Designing a minibinder for a VRR-NUC domain protein

Target, a VRR-NUC domain protein: MIKPGYDLTGKPIPEKTIQDQIRSALSYTCYVFRANVGTFKQGNRFISTGLPKGFPDLFGFRKSDGKMFFIEVKNVKGRLSPEQIDFGKQMEKQKVLYGVARSVEDAFKIVGVRV

Starting binder: MSLDRFFRRLSRELRDAYRGSMPPFKEAFREIVEIAKNPHFDARRAKESVESMAEFFEKRKKKDGGDSGRLAQIFRIMAEAMREEIRERERARR

This is the structural model for those sequences.
Amino acid sequence: MIKPGYDLTGKPIPEKTIQDQIRSALSYTCYVFRANVGTFKQGNRFISTGLPKGFPDLFGFRKSDGKMFFIEVKNVKGRLSPEQIDFGKQMEKQKVLYGVARSVEDAFKIVGVRV
Amino acid sequence: MSLDRFFRRLSRELRDAYRGSMPPFKEAFREIVEIAKNPHFDARRAKESVESMAEFFEKRKKKDGGDSGRLAQIFRIMAEAMREEIRERERARR
């Protein structure tokens, strides 16, 4: 039996893999987009996205009613940075859905769709 | 018409703001315009959320500097594209 958040070798599932799983799972009920926060590689160059620190990894809209959401993705070991904590606190003041997801199940709970 | 125009404007505005960087929202802009054409999608609610987030990031310029300012600009352009598609959709209805 494999522990949640770990692969078959006992290592934490990478955050990017969890992001991809969440995007795939939500695609039926939501329009989901990736945000590339901070500095990222495009080909052989480093490119600044211009996104402020703490901006979530995923955002989108529920297809059923257009409700906007933001999801910060973490693997089992990941911790929120101070900027991510601050962003989350500010999102609670907005009329959007927000949460931290470590699994597809977490993401479903955040956007309010049933698995 | 409006999709191509906003896409060219987005490309120009993002180039000016990012100095040739390739921002990740380019694909999202294309899809959001197509989504706004869907009569079963509440594009007004989605647009209002995008407008609210543009205002949120505008207010954060003091904390996050140019990064929040550029993001506010991106969300404003996105909202304009949605607004135009909503107007076209409503004009086409009978």

All structures and binding effects described here are computed predictions, and none has been measured.

1. Problem: With valine in place of the binder's Ala46 and isoleucine in place of its Leu71, would binding suffer? Solution: Yes, it is predicted to weaken, so the starting design remains the parent for the next round. Val46 keeps target Phe61 and adds Gly66, while Ile71 holds target Leu51 and Pro52 but loses Phe55. Isoleucine branches closer to the backbone and may reach that ring poorly, though neither substitution is tried alone.

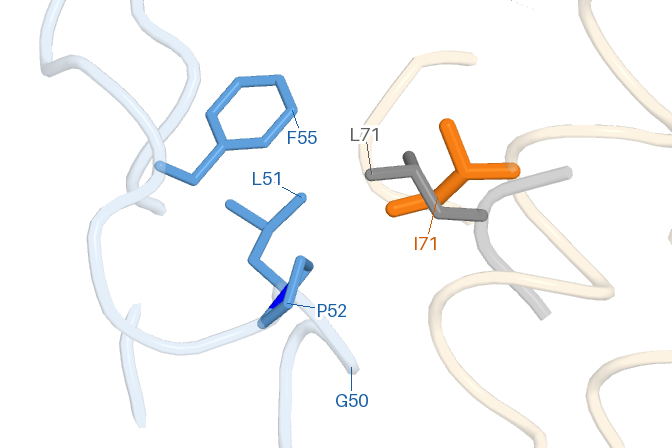
Isoleucine in place of Leu71 near target Leu51, Pro52 and Phe55, with the old side chain gray, the new one orange and target residues blue. Only one of the repeated predictions is pictured each time, with dashes for its possible hydrogen bonds; some don't hold up in repeat predictions, and the text doesn't count them.

2. Problem: Should a binder with glycine in place of Glu31 and asparagine in place of Asp42 keep, gain or lose binding? Solution: It is expected to keep it, and the parent stays. Gly31 only grazes target Phe33, where glutamate rested. Asn42 meets target Asp65 just as aspartate did, which suggests that charge matters little here.

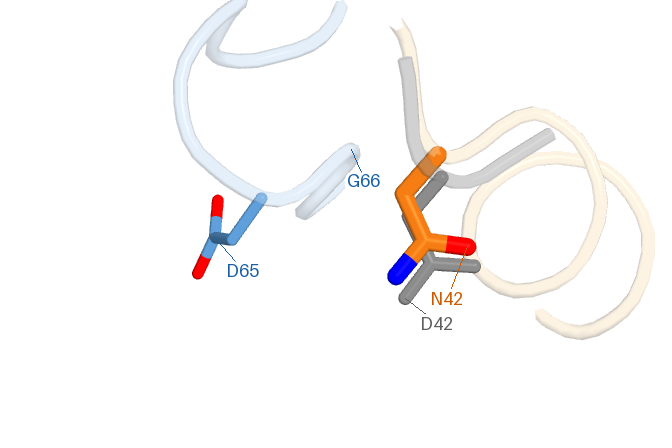
Asparagine in place of Asp42, with target Asp65 and Gly66.

3. Problem: Do glycine in place of Asp42 and lysine in place of Asp64 affect the binder's grip? Solution: They don't appear to in the prediction, and neither is kept. Gly42 hardly reaches target Asp65, Lys64 leaves target Pro52, and binder Lys63 loses its salt bridge to target Asp86. These contacts may be dispensable, or offset by new packing from binder Arg45.

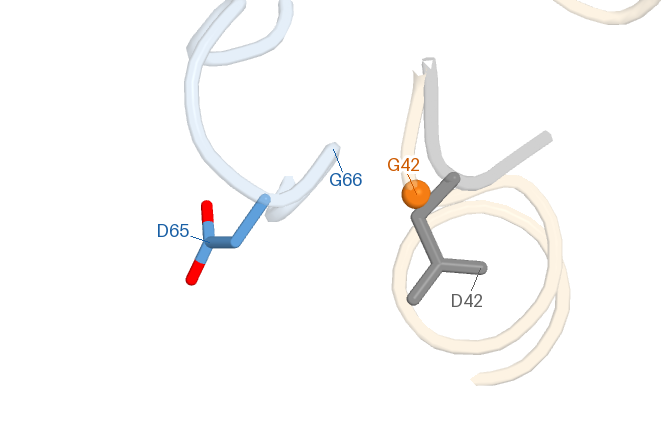
Glycine in place of Asp42, with target Asp65 and Gly66.

4. Problem: If the binder had leucine in place of Met22 and threonine in place of Arg45, would binding suffer? Solution: No, predicted binding improves, and this becomes the parent. Thr45 trades arginine's salt bridge with target Asp65 for packing against target Lys67. Residue 22 has no lasting contact before or after, but nearby binder Ser21 gains a hydrogen bond to the target's Thr49 backbone, and binder Pro24 meets target Phe59. The loop may sit better, though either substitution could be responsible.

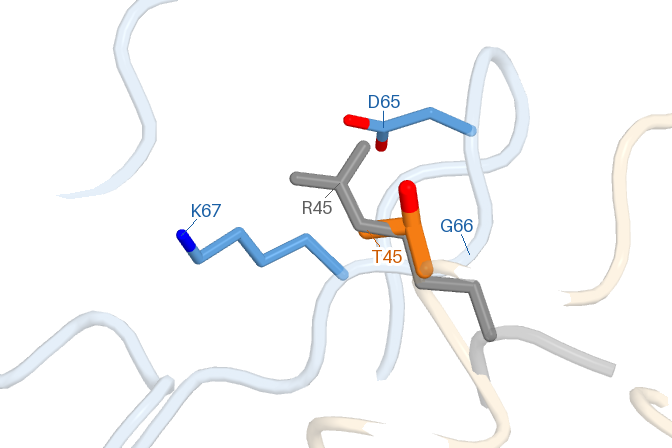
Threonine in place of Arg45, with target Asp65, Gly66 and Lys67.

5. Problem: Is binding kept, gained or lost when the binder has alanine in place of Ser21, glycine in place of Leu22, valine in place of Pro24 and leucine in place of Val50? Solution: It is predicted to be kept, and the parent stands. Ala21 lacks the hydroxyl for bonding to target Thr49, Gly22 merely brushes target Phe40, and Val24 shifts from target Phe59 to Val37. The longer Leu50 touches target Met68 as well as Phe61, perhaps balancing the losses.

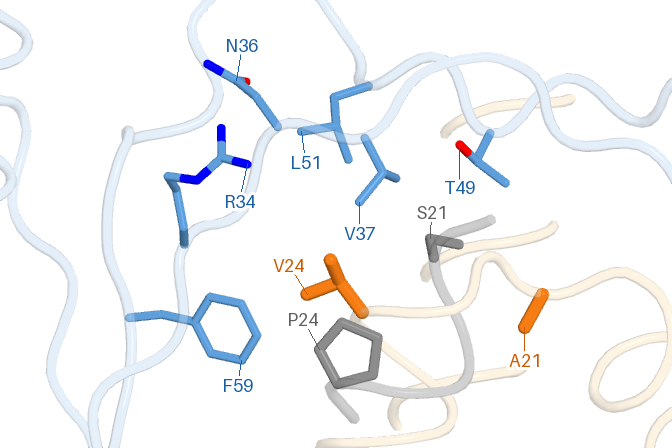
Valine in place of Pro24 and alanine in place of Ser21, with target Val37, Thr49, Leu51 and Phe59.

6. Problem: Does binding change if the binder takes proline in place of Arg12, leucine in place of Val50, methionine in place of Phe57 and alanine in place of Arg76? Solution: It seems to: modelled binding improves, and all four pass into the parent. Leu50 again adds target Met68, while Met57 keeps target Phe87 and releases Phe55. Binder Phe75 gains target Phe70, and positions 12 and 76 stay off the interface. The hydrophobic core may fit better, but no single substitution can take the credit.

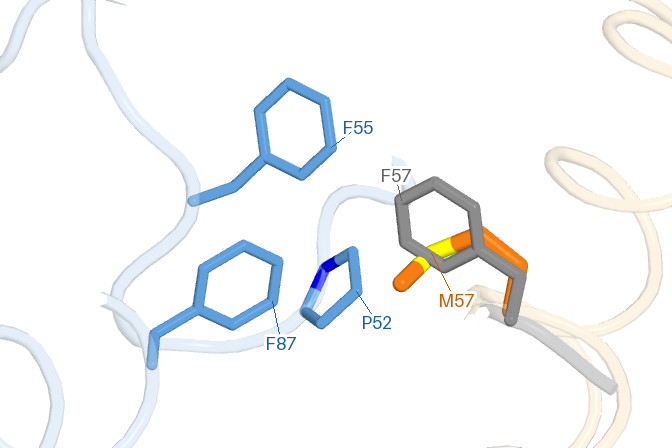
Methionine in place of Phe57, with target Pro52, Phe55 and Phe87.

7. Problem: Would tyrosine in place of Phe25 and leucine in place of Ser49 weaken the binder's hold? Solution: No, it is computed to stay steady, and the parent is unchanged. Tyr25 leaves target Leu51, Phe55 and Phe59 for Val37, Thr49 and a hydrogen bond to the Ala35 backbone. Leu49 gives up serine's bonds to the target backbone at Met68 and Lys95, but lies against both residues and Lys67. The exchanges may roughly cancel.

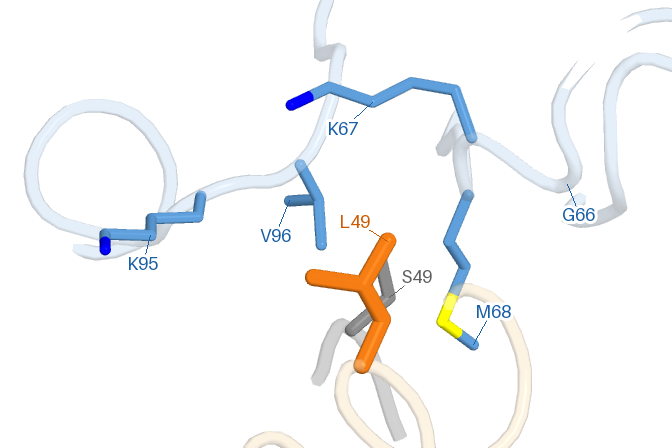
Leucine in place of Ser49, with target Lys67, Met68 and Lys95.

8. Problem: With arginine in place of Pro23 and aspartate in place of Pro24, should the binder keep, gain or lose affinity? Solution: It is expected to lose affinity, so the parent keeps its prolines. Arg23 abandons target Phe40, and Asp24 exchanges target Ala35 and Val37 for a faint contact with Arg34. Charged side chains probably suit this nonpolar patch poorly, and proline's rigidity may also be missed.

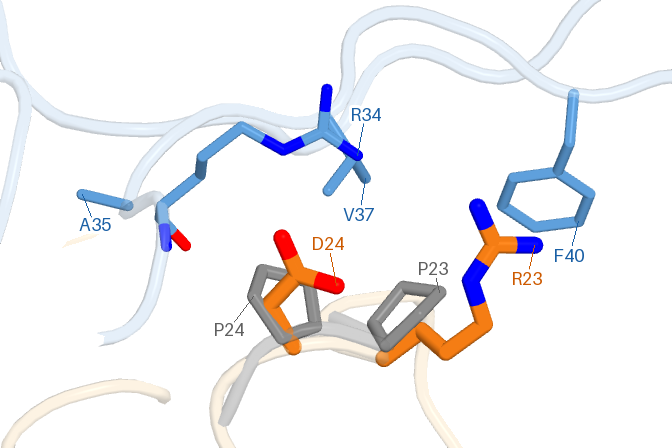
Aspartate in place of Pro24 and arginine in place of Pro23, with target Arg34, Ala35, Val37 and Phe40.

9. Problem: Do proline in place of Glu48 and asparagine in place of Arg70 alter how the binder binds? Solution: Apparently so: predicted binding weakens, and both are dropped. Position 48 skims target Lys95 either way, and Asn70 loses only a marginal contact with target Gly50. Proline may instead distort the fourth helix, since neighbouring binder Ser49 loses its hydrogen bond to the target's Met68 backbone.

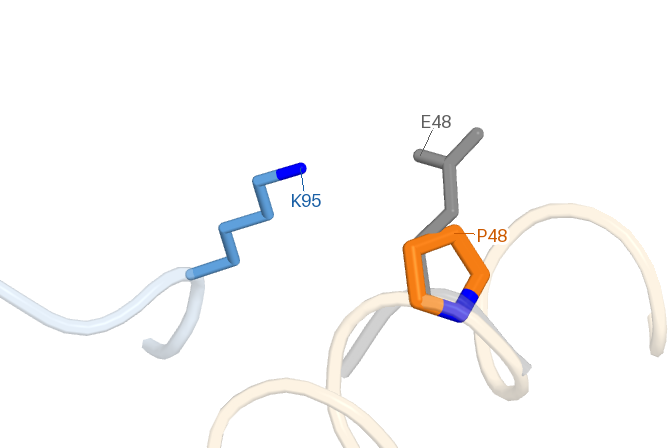
Proline in place of Glu48, with target Lys95.

10. Problem: If the binder carried tyrosine in place of Phe56 and leucine in place of Ser68, would binding suffer? Solution: No, it is predicted to hold, and the parent stays. Tyr56 loses target Phe87 but still covers Gln90, Met91 and Gln94, while Leu68 meets target Pro52 more fully than serine. Binder Arg60 and Lys63 both lose salt bridges to target Asp86, possibly offset by Arg60's new bond to the target's Lys53 backbone.

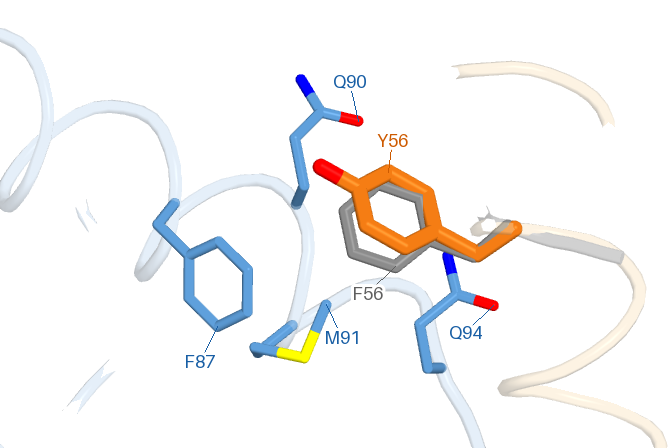
Tyrosine in place of Phe56, with target Phe87, Gln90, Met91 and Gln94.

11. Problem: Is a binder with histidine in place of Pro23 and leucine in place of Phe56 likely to keep, gain or lose binding? Solution: The prediction is a loss, and neither substitution goes forward. His23 lets go of target Phe40. Leu56 retains target Gln90 and Gln94 but misses the hydrophobic Phe87 and Met91. An aromatic ring may span this target helix better, although losing the proline could also explain the result.

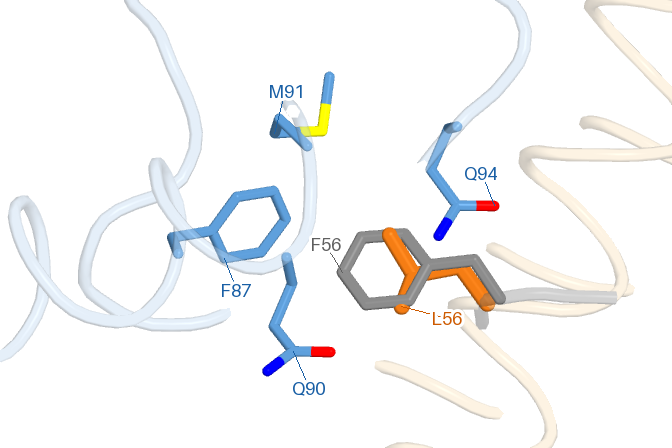
Leucine in place of Phe56, with target Phe87, Gln90, Met91 and Gln94.

12. Problem: Does it matter if the binder has asparagine in place of Asp42, proline in place of Asp67, valine in place of Ile74 and arginine in place of Ile86? Solution: It seems to: computed binding weakens, and the parent stands. Asn42 stays against target Asp65, while Pro67 keeps target Gly50 and Pro52 but loses Leu51. Positions 74 and 86 make no stable target contact in either design. Three substitutions, including a proline, fall in the fifth helix and may disturb its shape.

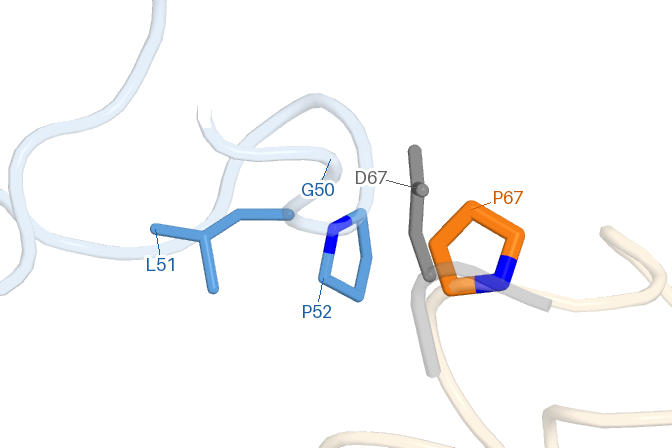
Proline in place of Asp67, with target Gly50, Leu51 and Pro52.

13. Problem: Would leucine in place of Phe25 and methionine in place of Leu71 cost the binder affinity? Solution: No, modelled affinity is about level, and the parent is retained. Leu25 moves from target Leu51, Phe55 and Phe59 to Val37, Gly38 and Phe40. Flexible Met71 loses target Leu51 but still reaches Pro52 and Phe55. One set of nonpolar contacts seems able to replace another.

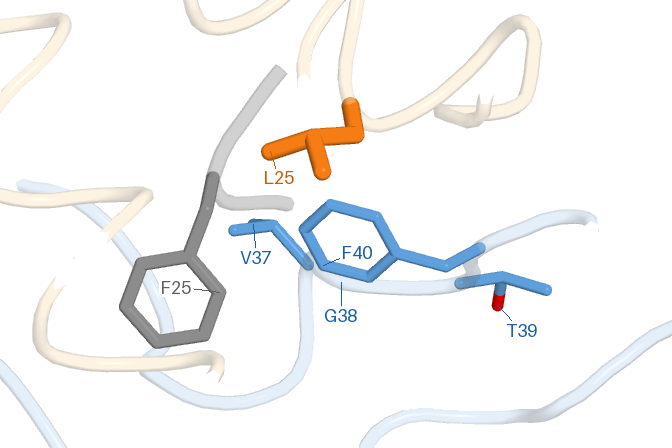
Leucine in place of Phe25, with the old binder laid onto the new pose beside target Val37, Gly38 and Phe40.

14. Problem: Given glutamate in place of Arg44 and alanine in place of Ser68, should the binder keep, gain or lose binding? Solution: It is expected to gain, and it becomes the parent. Position 44 remains off the interface, and Ala68, like serine, only brushes target Pro52, so the contacts do not explain the result. Alanine's preference for helices or the altered charge might contribute.

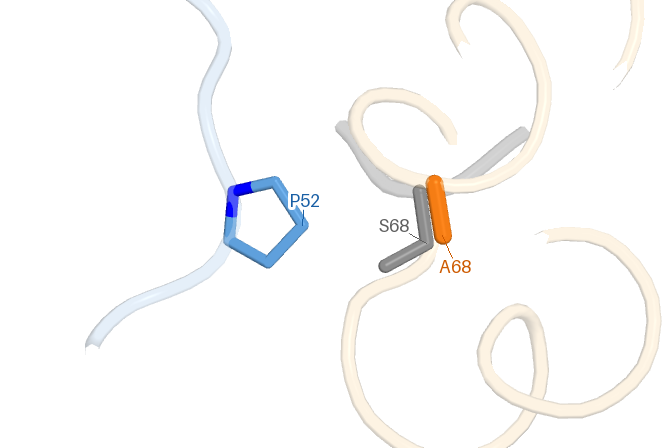
Alanine in place of Ser68, with target Pro52.

15. Problem: Would binding suffer if the binder had isoleucine in place of Pro24, leucine in place of Phe41, alanine in place of Glu48 and tyrosine in place of Leu71? Solution: Yes, predicted binding falls sharply, and the parent stays. Ile24 largely forfeits proline's contacts with target Arg34, Ala35, Val37 and Phe59. Leu41 keeps target Asp65 but loses target Lys63 and Gly66, and position 48 remains marginal. Tyr71 hydrogen-bonds to the target's Thr49 backbone but leaves Pro52 and Phe55. Packing losses at several sites probably add up.

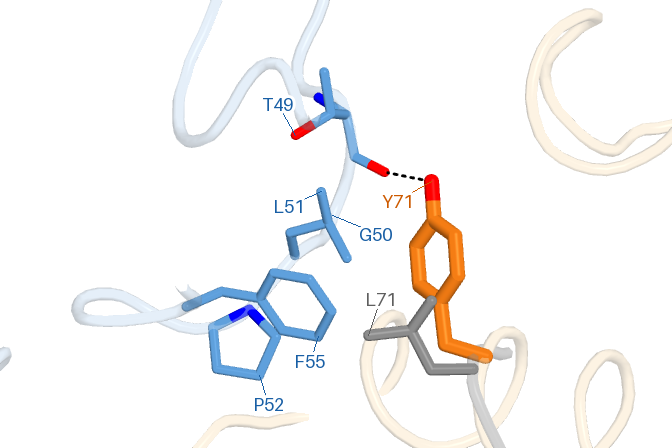
Tyrosine in place of Leu71, with target Thr49, Leu51, Pro52 and Phe55.

16. Problem: Do valine in place of Ile32 and alanine in place of Thr45 affect the binder's hold? Solution: They seem to: it is predicted to be far weaker, and both are discarded. Val32 still meets target Phe61, whereas Ala45 loses target Lys67 and scarcely reaches Asp65. Binder Ser49 and Arg60 lose their bonds to target Met68 and Asp86, though similar losses are tolerated in earlier rounds. Two smaller side chains may leave gaps, but the contacts only partly explain so large a drop.

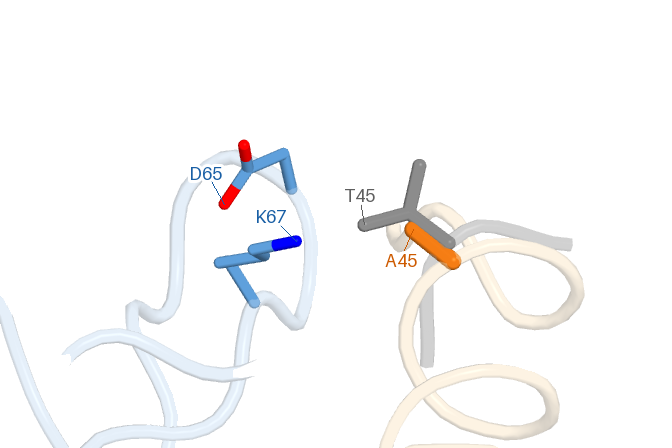
Alanine in place of Thr45, with target Asp65 and Lys67.

The best design is the parent from round 14, predicted to bind far better than the start. It carries Leu22 and Thr45 from round 4, Pro12, Leu50, Met57 and Ala76 from round 6, and Glu44 and Ala68 from round 14.

Final binder: MSLDRFFRRLSPELRDAYRGSLPPFKEAFREIVEIAKNPHFDAETAKESLESMAEFMEKRKKKDGGDAGRLAQIFAIMAEAMREEIRERERARR

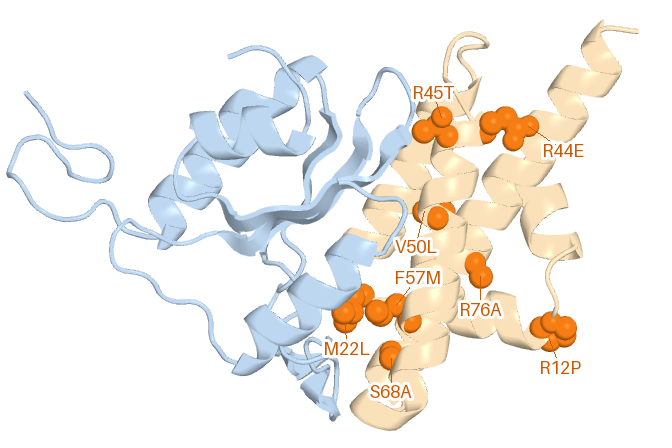
The final complex, with the target pale blue, the binder pale orange and side chains that differ from the start as orange spheres.

What does this target want from a binder? The predictions favor broad hydrophobic coverage. Binder Leu50, Met53, Met57 and Phe75 together cover target Met68, Phe70, Phe87 and Met91, beside an aromatic ring at binder position 56. Prolines suit binder positions 23 and 24, near the target's nonpolar Val37 loop. Binder position 71 does well with leucine or methionine reaching target Phe55, while position 25 accepts phenylalanine, tyrosine or leucine.

Around that core, the predictions favor keeping binder Ile32 against target Phe61 and binder Thr45 against target Asp65 and Lys67. Salt bridges to target Asp86 appear replaceable. The changes to avoid are charged residues at binder positions 23 and 24, new prolines in the fourth and fifth helices, and shrinking positions 32 and 45 together. Because every round combines substitutions, each of these preferences remains an inference.